# Minibinder mutations against a LysR family regulator

The target was a LysR family transcriptional regulator from Pseudomonadota.

Target sequence: MIDFKALETLVWVATLRSFHRAAVKLNTTQPAVSQRIAQLETEIGARLLEREKRNVIPTEAGRHVLDYADRLLRLRAEMLH

Starting binder sequence: EPPPTYDFGENEELYELREQLSERHLATRALEIQESTEREVADDGLSDDEVAEIVMKRMKAVLAELDAQ

All structures were computer models, and every effect on binding was predicted from them rather than measured.

## Helix 1 and the turn into helix 2

The first mutant carried H25→I at the end of binder helix 1, where the histidine lay against target L73 and R74. It ranked far worse than the starting design. No reliable binding pose emerged, so a poorer fit at this helix end is only a possible explanation.

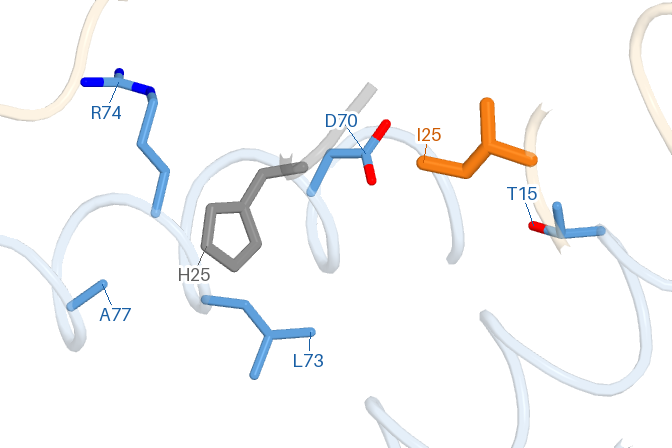
H25→I overlaid on the earlier pose, with the old side chain gray, the new one orange and target residues, including L73 and R74, blue. These views use one predicted model apiece and draw its polar contacts as dashes; some don't hold up in repeat predictions, and the text doesn't count them.

D7→A, E19→D and A27→Q came together. Binder D7 had formed a salt bridge with target R54, E19 had rested on target W12, and the A27 backbone had hydrogen-bonded to target D70. The mutant underperformed badly in silico. Without a dependable model of the complex, no single mutation could be blamed.

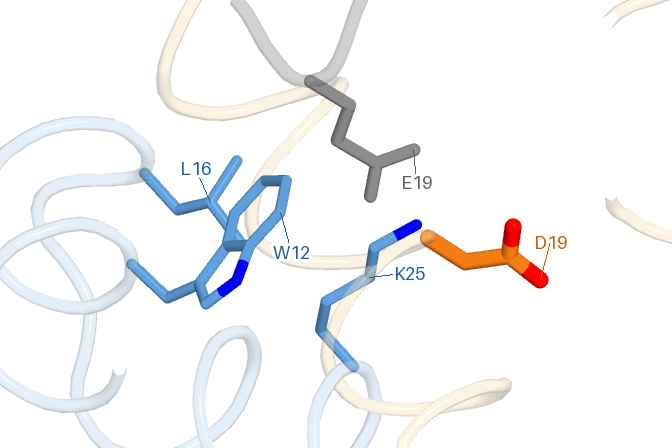
E19→D overlaid on the earlier pose, near target W12, L16 and K25.

The next mutant combined Y6→D, E19→R and E23→M. Binder Y6 had grazed target N55, while both glutamates touched target W12 and E23 also paired with target K25. The set was predicted to be strongly deleterious. The binder could not be placed with confidence, perhaps because it now offered a positive charge to the target lysine in place of two negative ones.

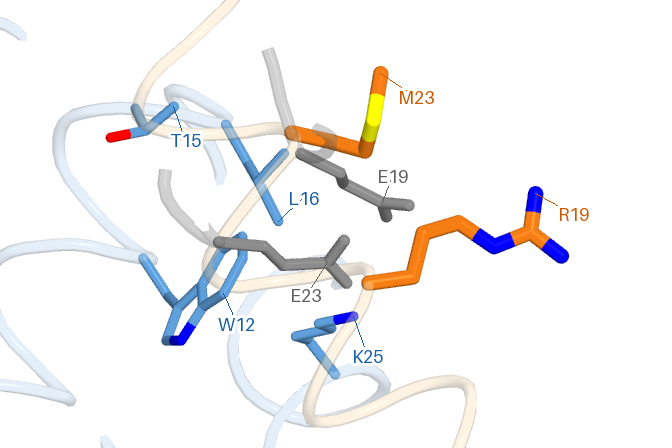
E23→M and E19→R overlaid on the earlier pose, near target W12 and K25.

L26→G removed a side chain that only brushed target D70 from the turn between the binder's first two helices. This mutant ranked better and became the running best. G26 itself still made little contact, but binder A27 reached target V11 and binder R18 moved from target T15 to L16, while binder S22 lost its hydrogen bond to T15. Glycine allows unusual backbone angles and may have eased the turn.

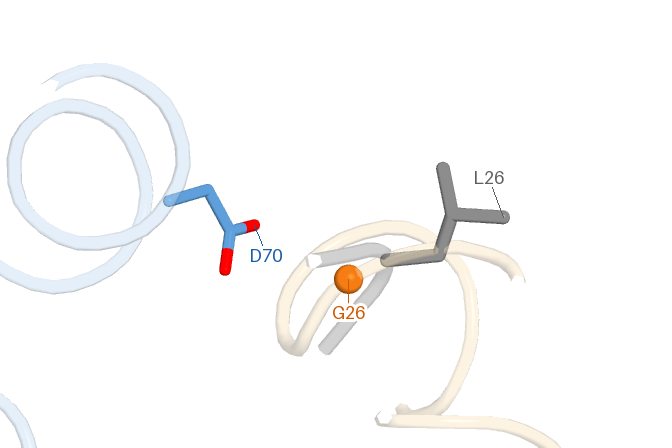
L26→G beside target D70.

On the G26 background, S22→A removed the hydroxyl from a helix 1 residue nestled against target W12 and T15. The change was predicted to be neutral and was not kept. Alanine preserved both contacts, suggesting that a small side chain sufficed where the hydrogen bond was already absent.

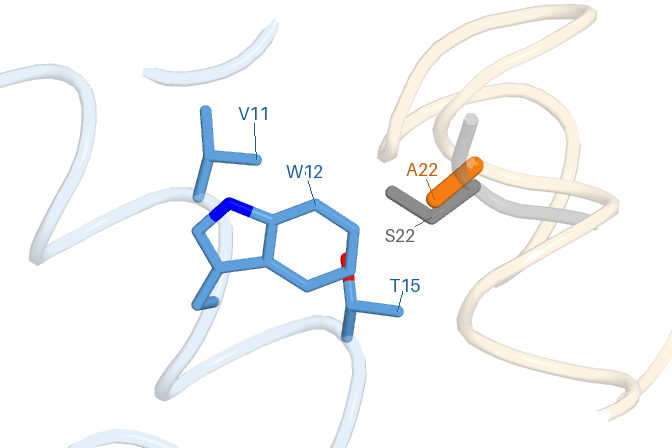
S22→A with target V11, W12 and T15.

P3→F was paired with R18→Q. Binder P3 had no lasting contact, whereas R18 hydrogen-bonded to the backbone of target L16 and lay against both L16 and the like-charged R17. The mutant ranked level with the running best. F3 remained free and Q18 only skimmed target T15, so relief of repulsion may have offset the lost contacts.

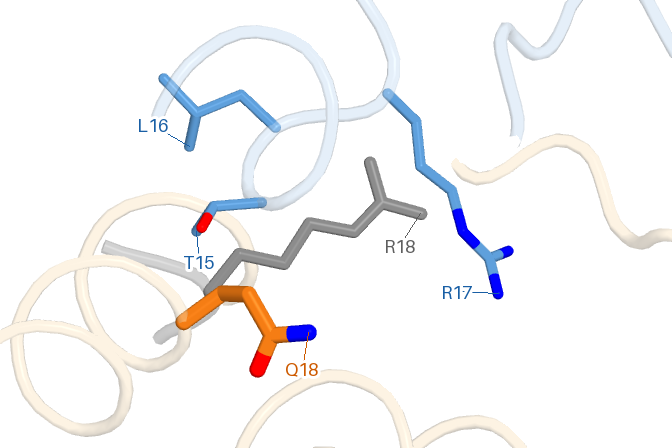
R18→Q with target T15, L16 and R17.

E19→D, now alone, shortened a binder side chain that lay on target W12 and formed a salt bridge with target K25. It ranked worse. Aspartate retained both interactions, so the contacts did not explain the result, although its weaker preference for helices could have contributed.

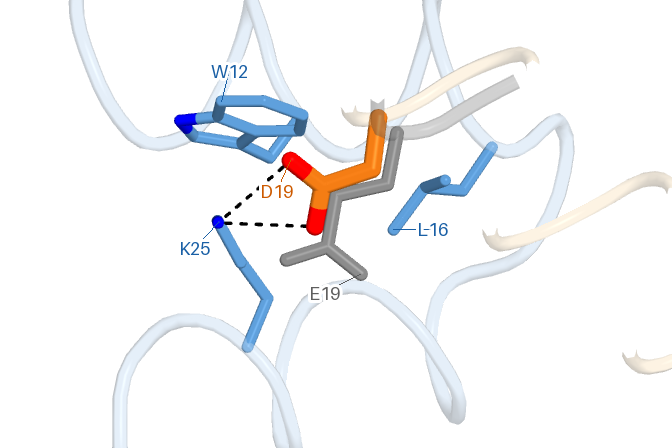
E19→D with target W12, L16 and K25.

## The N-terminal loop and the flanking salt bridges

E12→F and E38→I replaced binder glutamates that paired with target R21 and R17, respectively. In silico, the mutant performed about as well as the running best and was not retained. F12 leaned on R21, I38 made no steady contact, and binder D7 gained a salt bridge to target R54. The new interactions may have compensated for the missing ones.

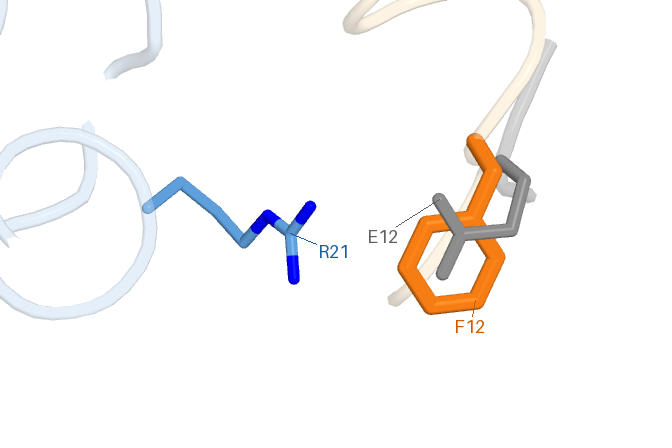
E12→F beside target R21.

P3→K, Y6→K and G26→A altered binder loop residues with little contact: none that lasted for P3, and only glancing ones from Y6 to target R54 and from G26 to target D70. The mutant ranked far worse. It yielded no trustworthy pose. Lysines could have been repelled by the target's arginines, and alanine could have strained the turn.

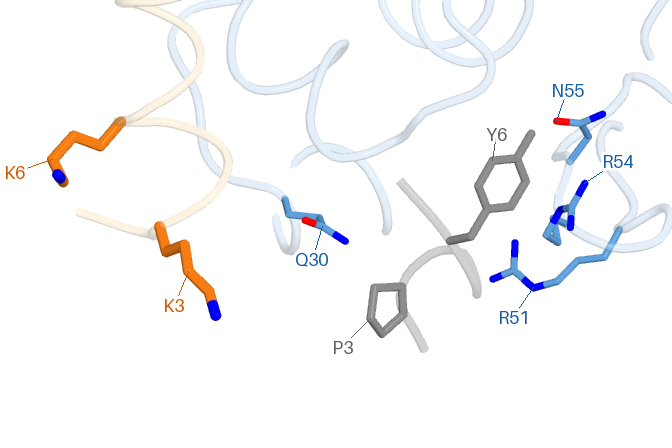
Y6→K and P3→K overlaid on the earlier pose, near target R51, R54 and N55.

P3→Q, E12→S and E38→F changed the same free proline and the binder's partners for target R21 and R17. Together they were predicted to be highly deleterious. The binder shifted, with Q3 and S12 unengaged and F38 scarcely reaching R17. Both salt bridges were gone, apparently with little to replace them.

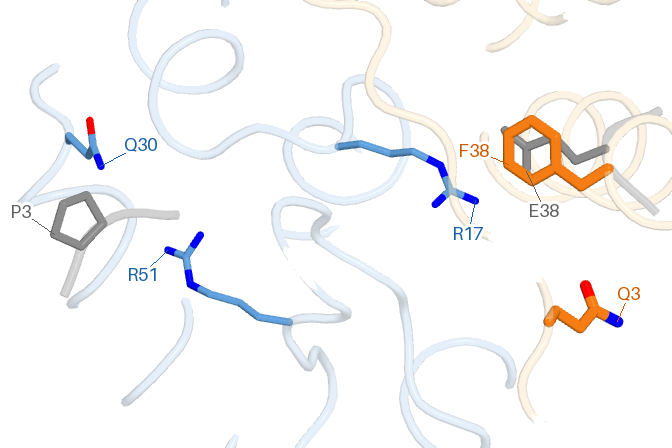
E38→F and P3→Q with target R17, Q30 and R51.

Another mutant joined E1→Q, E23→W and T28→M. Binder E1 had been free, E23 had contacted target W12 and K25, and T28 had hydrogen-bonded to target D70 through both backbone and side chain. It underperformed the running best in silico. W23 still touched W12, and M28 kept the backbone bond while reaching target R63, L66 and D67. That packing probably failed to repay the lost salt bridge and hydroxyl bond.

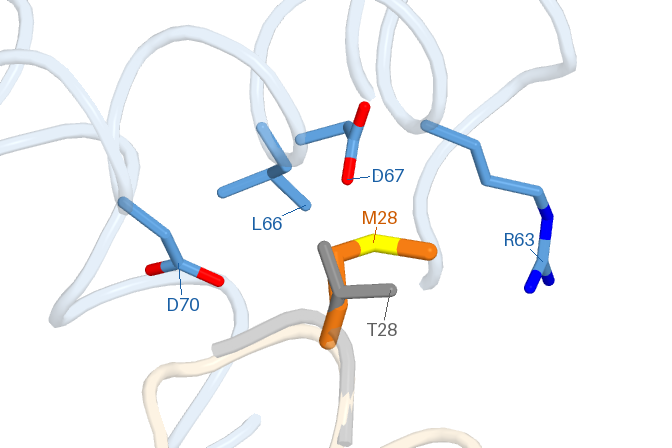
T28→M with target R63, L66, D67 and D70.

T5→R replaced a binder loop residue in light contact with target R54. The mutant ranked worse. R5 barely reached target K53, the pose moved, and binder L31 came away from target A14 and T15. A positive charge may be poorly suited to this basic stretch of the target.

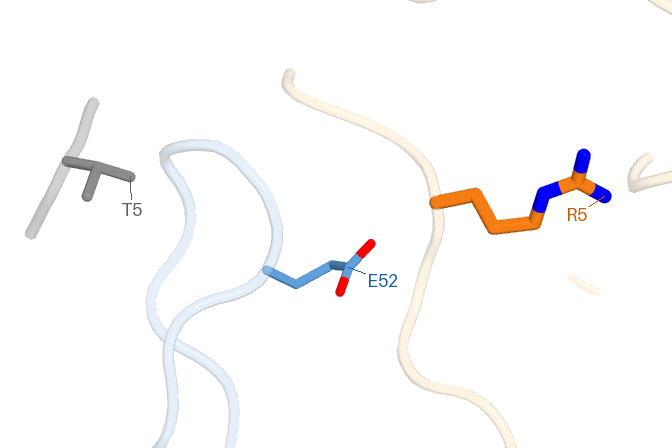
T5→R near target E52, with the old binder overlaid on the new pose.

T5→P was combined with Q34→L and S36→A in helix 2. Binder T5 had brushed target R54, Q34 had lain against target R17, and S36 had no stable partner. This mutant outperformed the running best in silico, and all three mutations were carried forward. P5 settled against target E52 and N55, the binder's Y6 backbone bonded to N55, and its D7 paired with R54, while L34 kept the R17 contact. Proline may have steadied the loop, and leucine and alanine the helix, but their contributions were not separated.

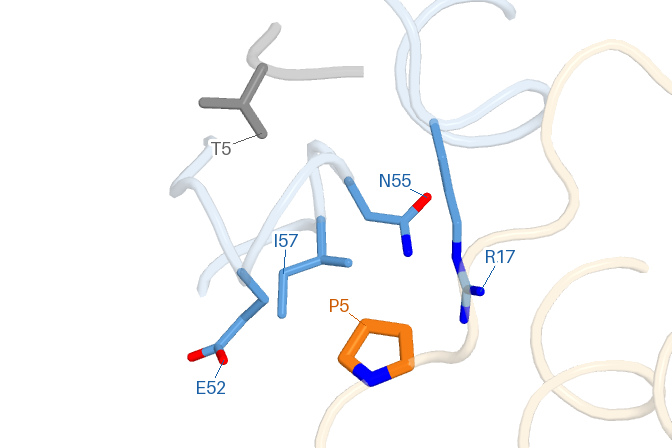
T5→P near target E52, N55 and I57, with the old binder overlaid on the new pose.

## The contact faces of helices 1 and 2

R24→I, L31→K and E35→R spanned both helices. Binder R24 had grazed target R74, L31 had sat against target A14 and P58, and E35 had paired with target R63. The mutant ranked far below the running best. No convincing complex formed in the model, plausibly because lysine faced a nonpolar patch and arginine faced another arginine.

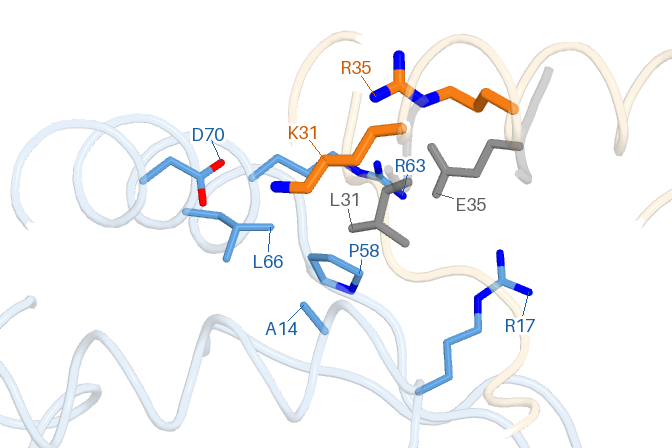
L31→K and E35→R overlaid on the earlier pose, near target A14, P58 and R63.

R18→Q and H25→I were then tried together. Binder R18 had bonded to the backbone of target T15 and L16, close to target R17, while H25 by now hardly touched target R74. The pair was predicted to be beneficial and entered the running best. Q18 rested on T15, I25 stayed marginal, and the backbone of binder G9 gained a hydrogen bond to target R21. Removing repulsion from R17 may have helped. Yet R18→Q had been part of a neutral mutant and H25→I had ranked far worse in the starting design, so their effects probably depended on the surrounding sequence.

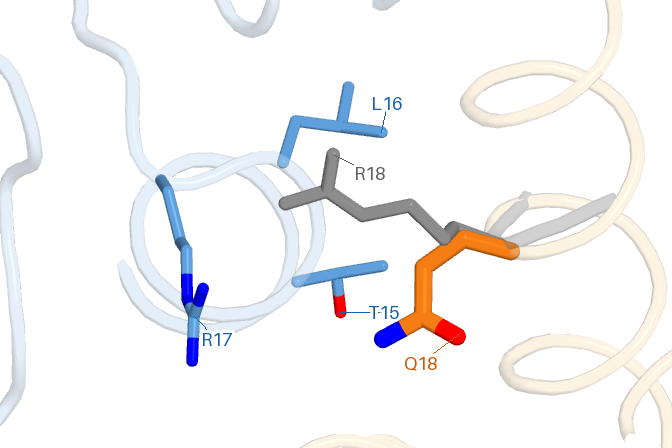
R18→Q beside target T15, L16 and R17.

E38→I, this time alone, removed the binder's salt bridge to target R17. The mutant underperformed by a wide margin in silico. I38 found no steady partner, and binder S22 and A27 lost contact with target T15 and L66, respectively. The charge pair appeared important here, although its loss had been tolerated alongside E12→F in an earlier background.

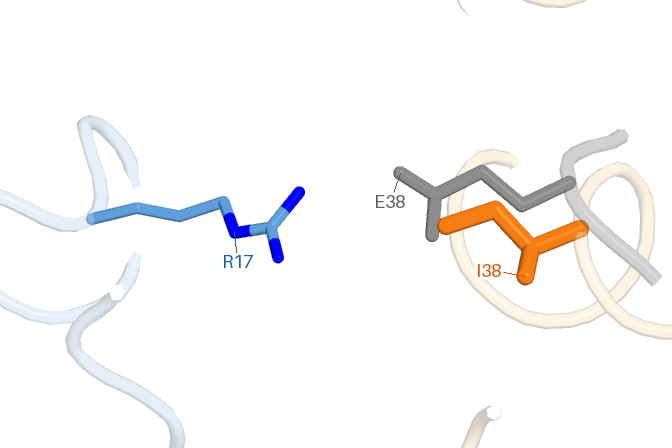
E38→I beside target R17.

A27→F and L31→K changed neighbors on helix 2. Binder A27 had touched target L66 and bonded through its backbone to target D70, and L31 had covered target A14 and P58. The mutant ranked far worse. F27 spread across target V11, A14, T15 and L66, but K31 was disengaged and binder Q18 and S22 left T15. The ring may have crowded out helix 1, while lysine gave up the leucine's nonpolar packing.

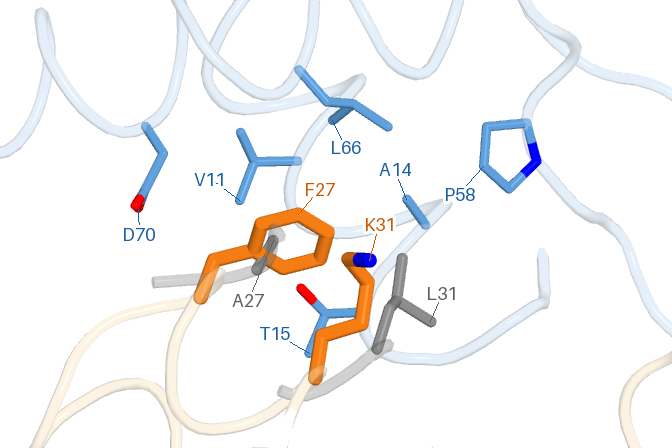
A27→F and L31→K with target V11, A14, T15, P58 and L66.

P4→A and Y15→G replaced a binder proline without steady contacts and a tyrosine lying against target L16 and R21. The predicted effect was severely deleterious. G15 barely reached either residue, the pose shifted, and the binder's N-terminal loop lost contacts with target E52 and N55. Loss of the aromatic ring, along with glycine's tendency to weaken helices, is a likely but unisolated cause.

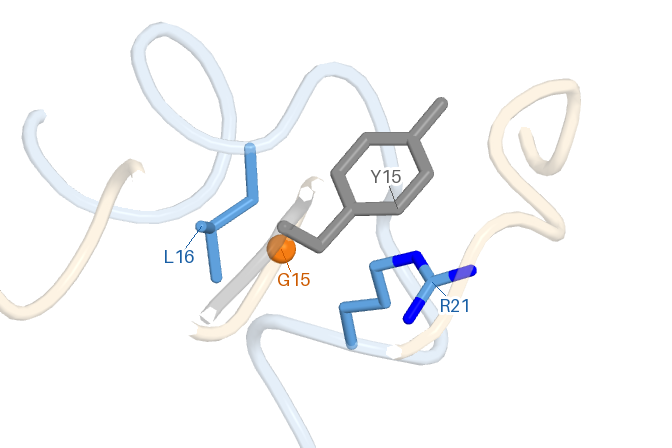
Y15→G with target L16 and R21.

P4→Q and A27→L changed that same proline and the binder alanine next to target L66 and D70. This mutant ranked much worse than the running best. Q4 brushed target E52, and L27 contacted target V11, T15, L66 and D70, but binder S22 lost its hold on target W12 and T15. As with phenylalanine, extra bulk at position 27 seemed to displace helix 1.

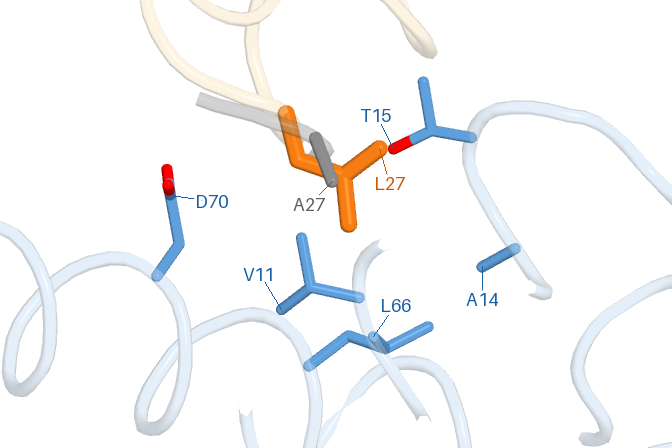
A27→L with target V11, A14, T15, L66 and D70.

## The whole interface

The overall best design carried T5→P, R18→Q, H25→I, L26→G, Q34→L and S36→A. It ranked far better than the start, and its interface was predicted with confidence.

Final binder sequence: EPPPPYDFGENEELYELQEQLSERIGATRALEILEATEREVADDGLSDDEVAEIVMKRMKAVLAELDAQ

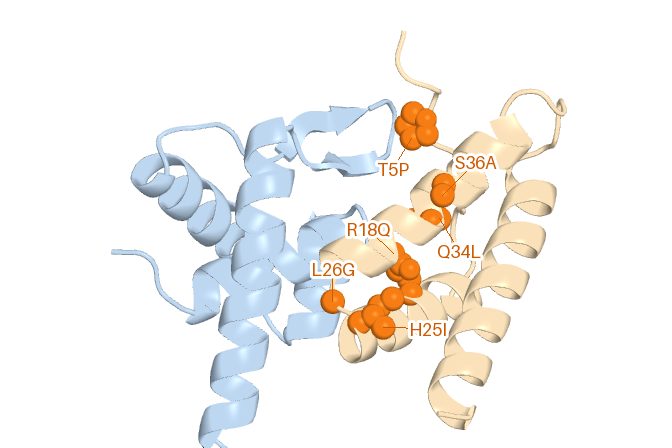
The final complex, with the target pale blue, the binder pale orange and side chains that differ from the start as orange spheres.

At the center of the interface, the predictions favor small binder residues at 22 and 27, near target T15 and L66. Around them they favor an aromatic side chain at 15 against target L16 and R21, a nonpolar one at 31 against target A14 and P58, and threonine at 28 to hydrogen-bond with target D70. Glycine suits the turn at 26, while proline at 5 and uncharged glutamine at 18 were favored as parts of combinations.

The target's basic residues call for acidic partners: binder D7 for target R54, E12 for target R21, E19 and E23 for target K25, E35 for target R63, and E38 for target R17. Single mutations support glutamate at 19 and 38, whereas the evidence for the others comes from combinations.

The predictions argue against adding positive charge near these target residues, placing lysine at binder position 31, or stripping the side chain from 15. They also disfavor bulk at 27, where added local contacts came with losses along helix 1.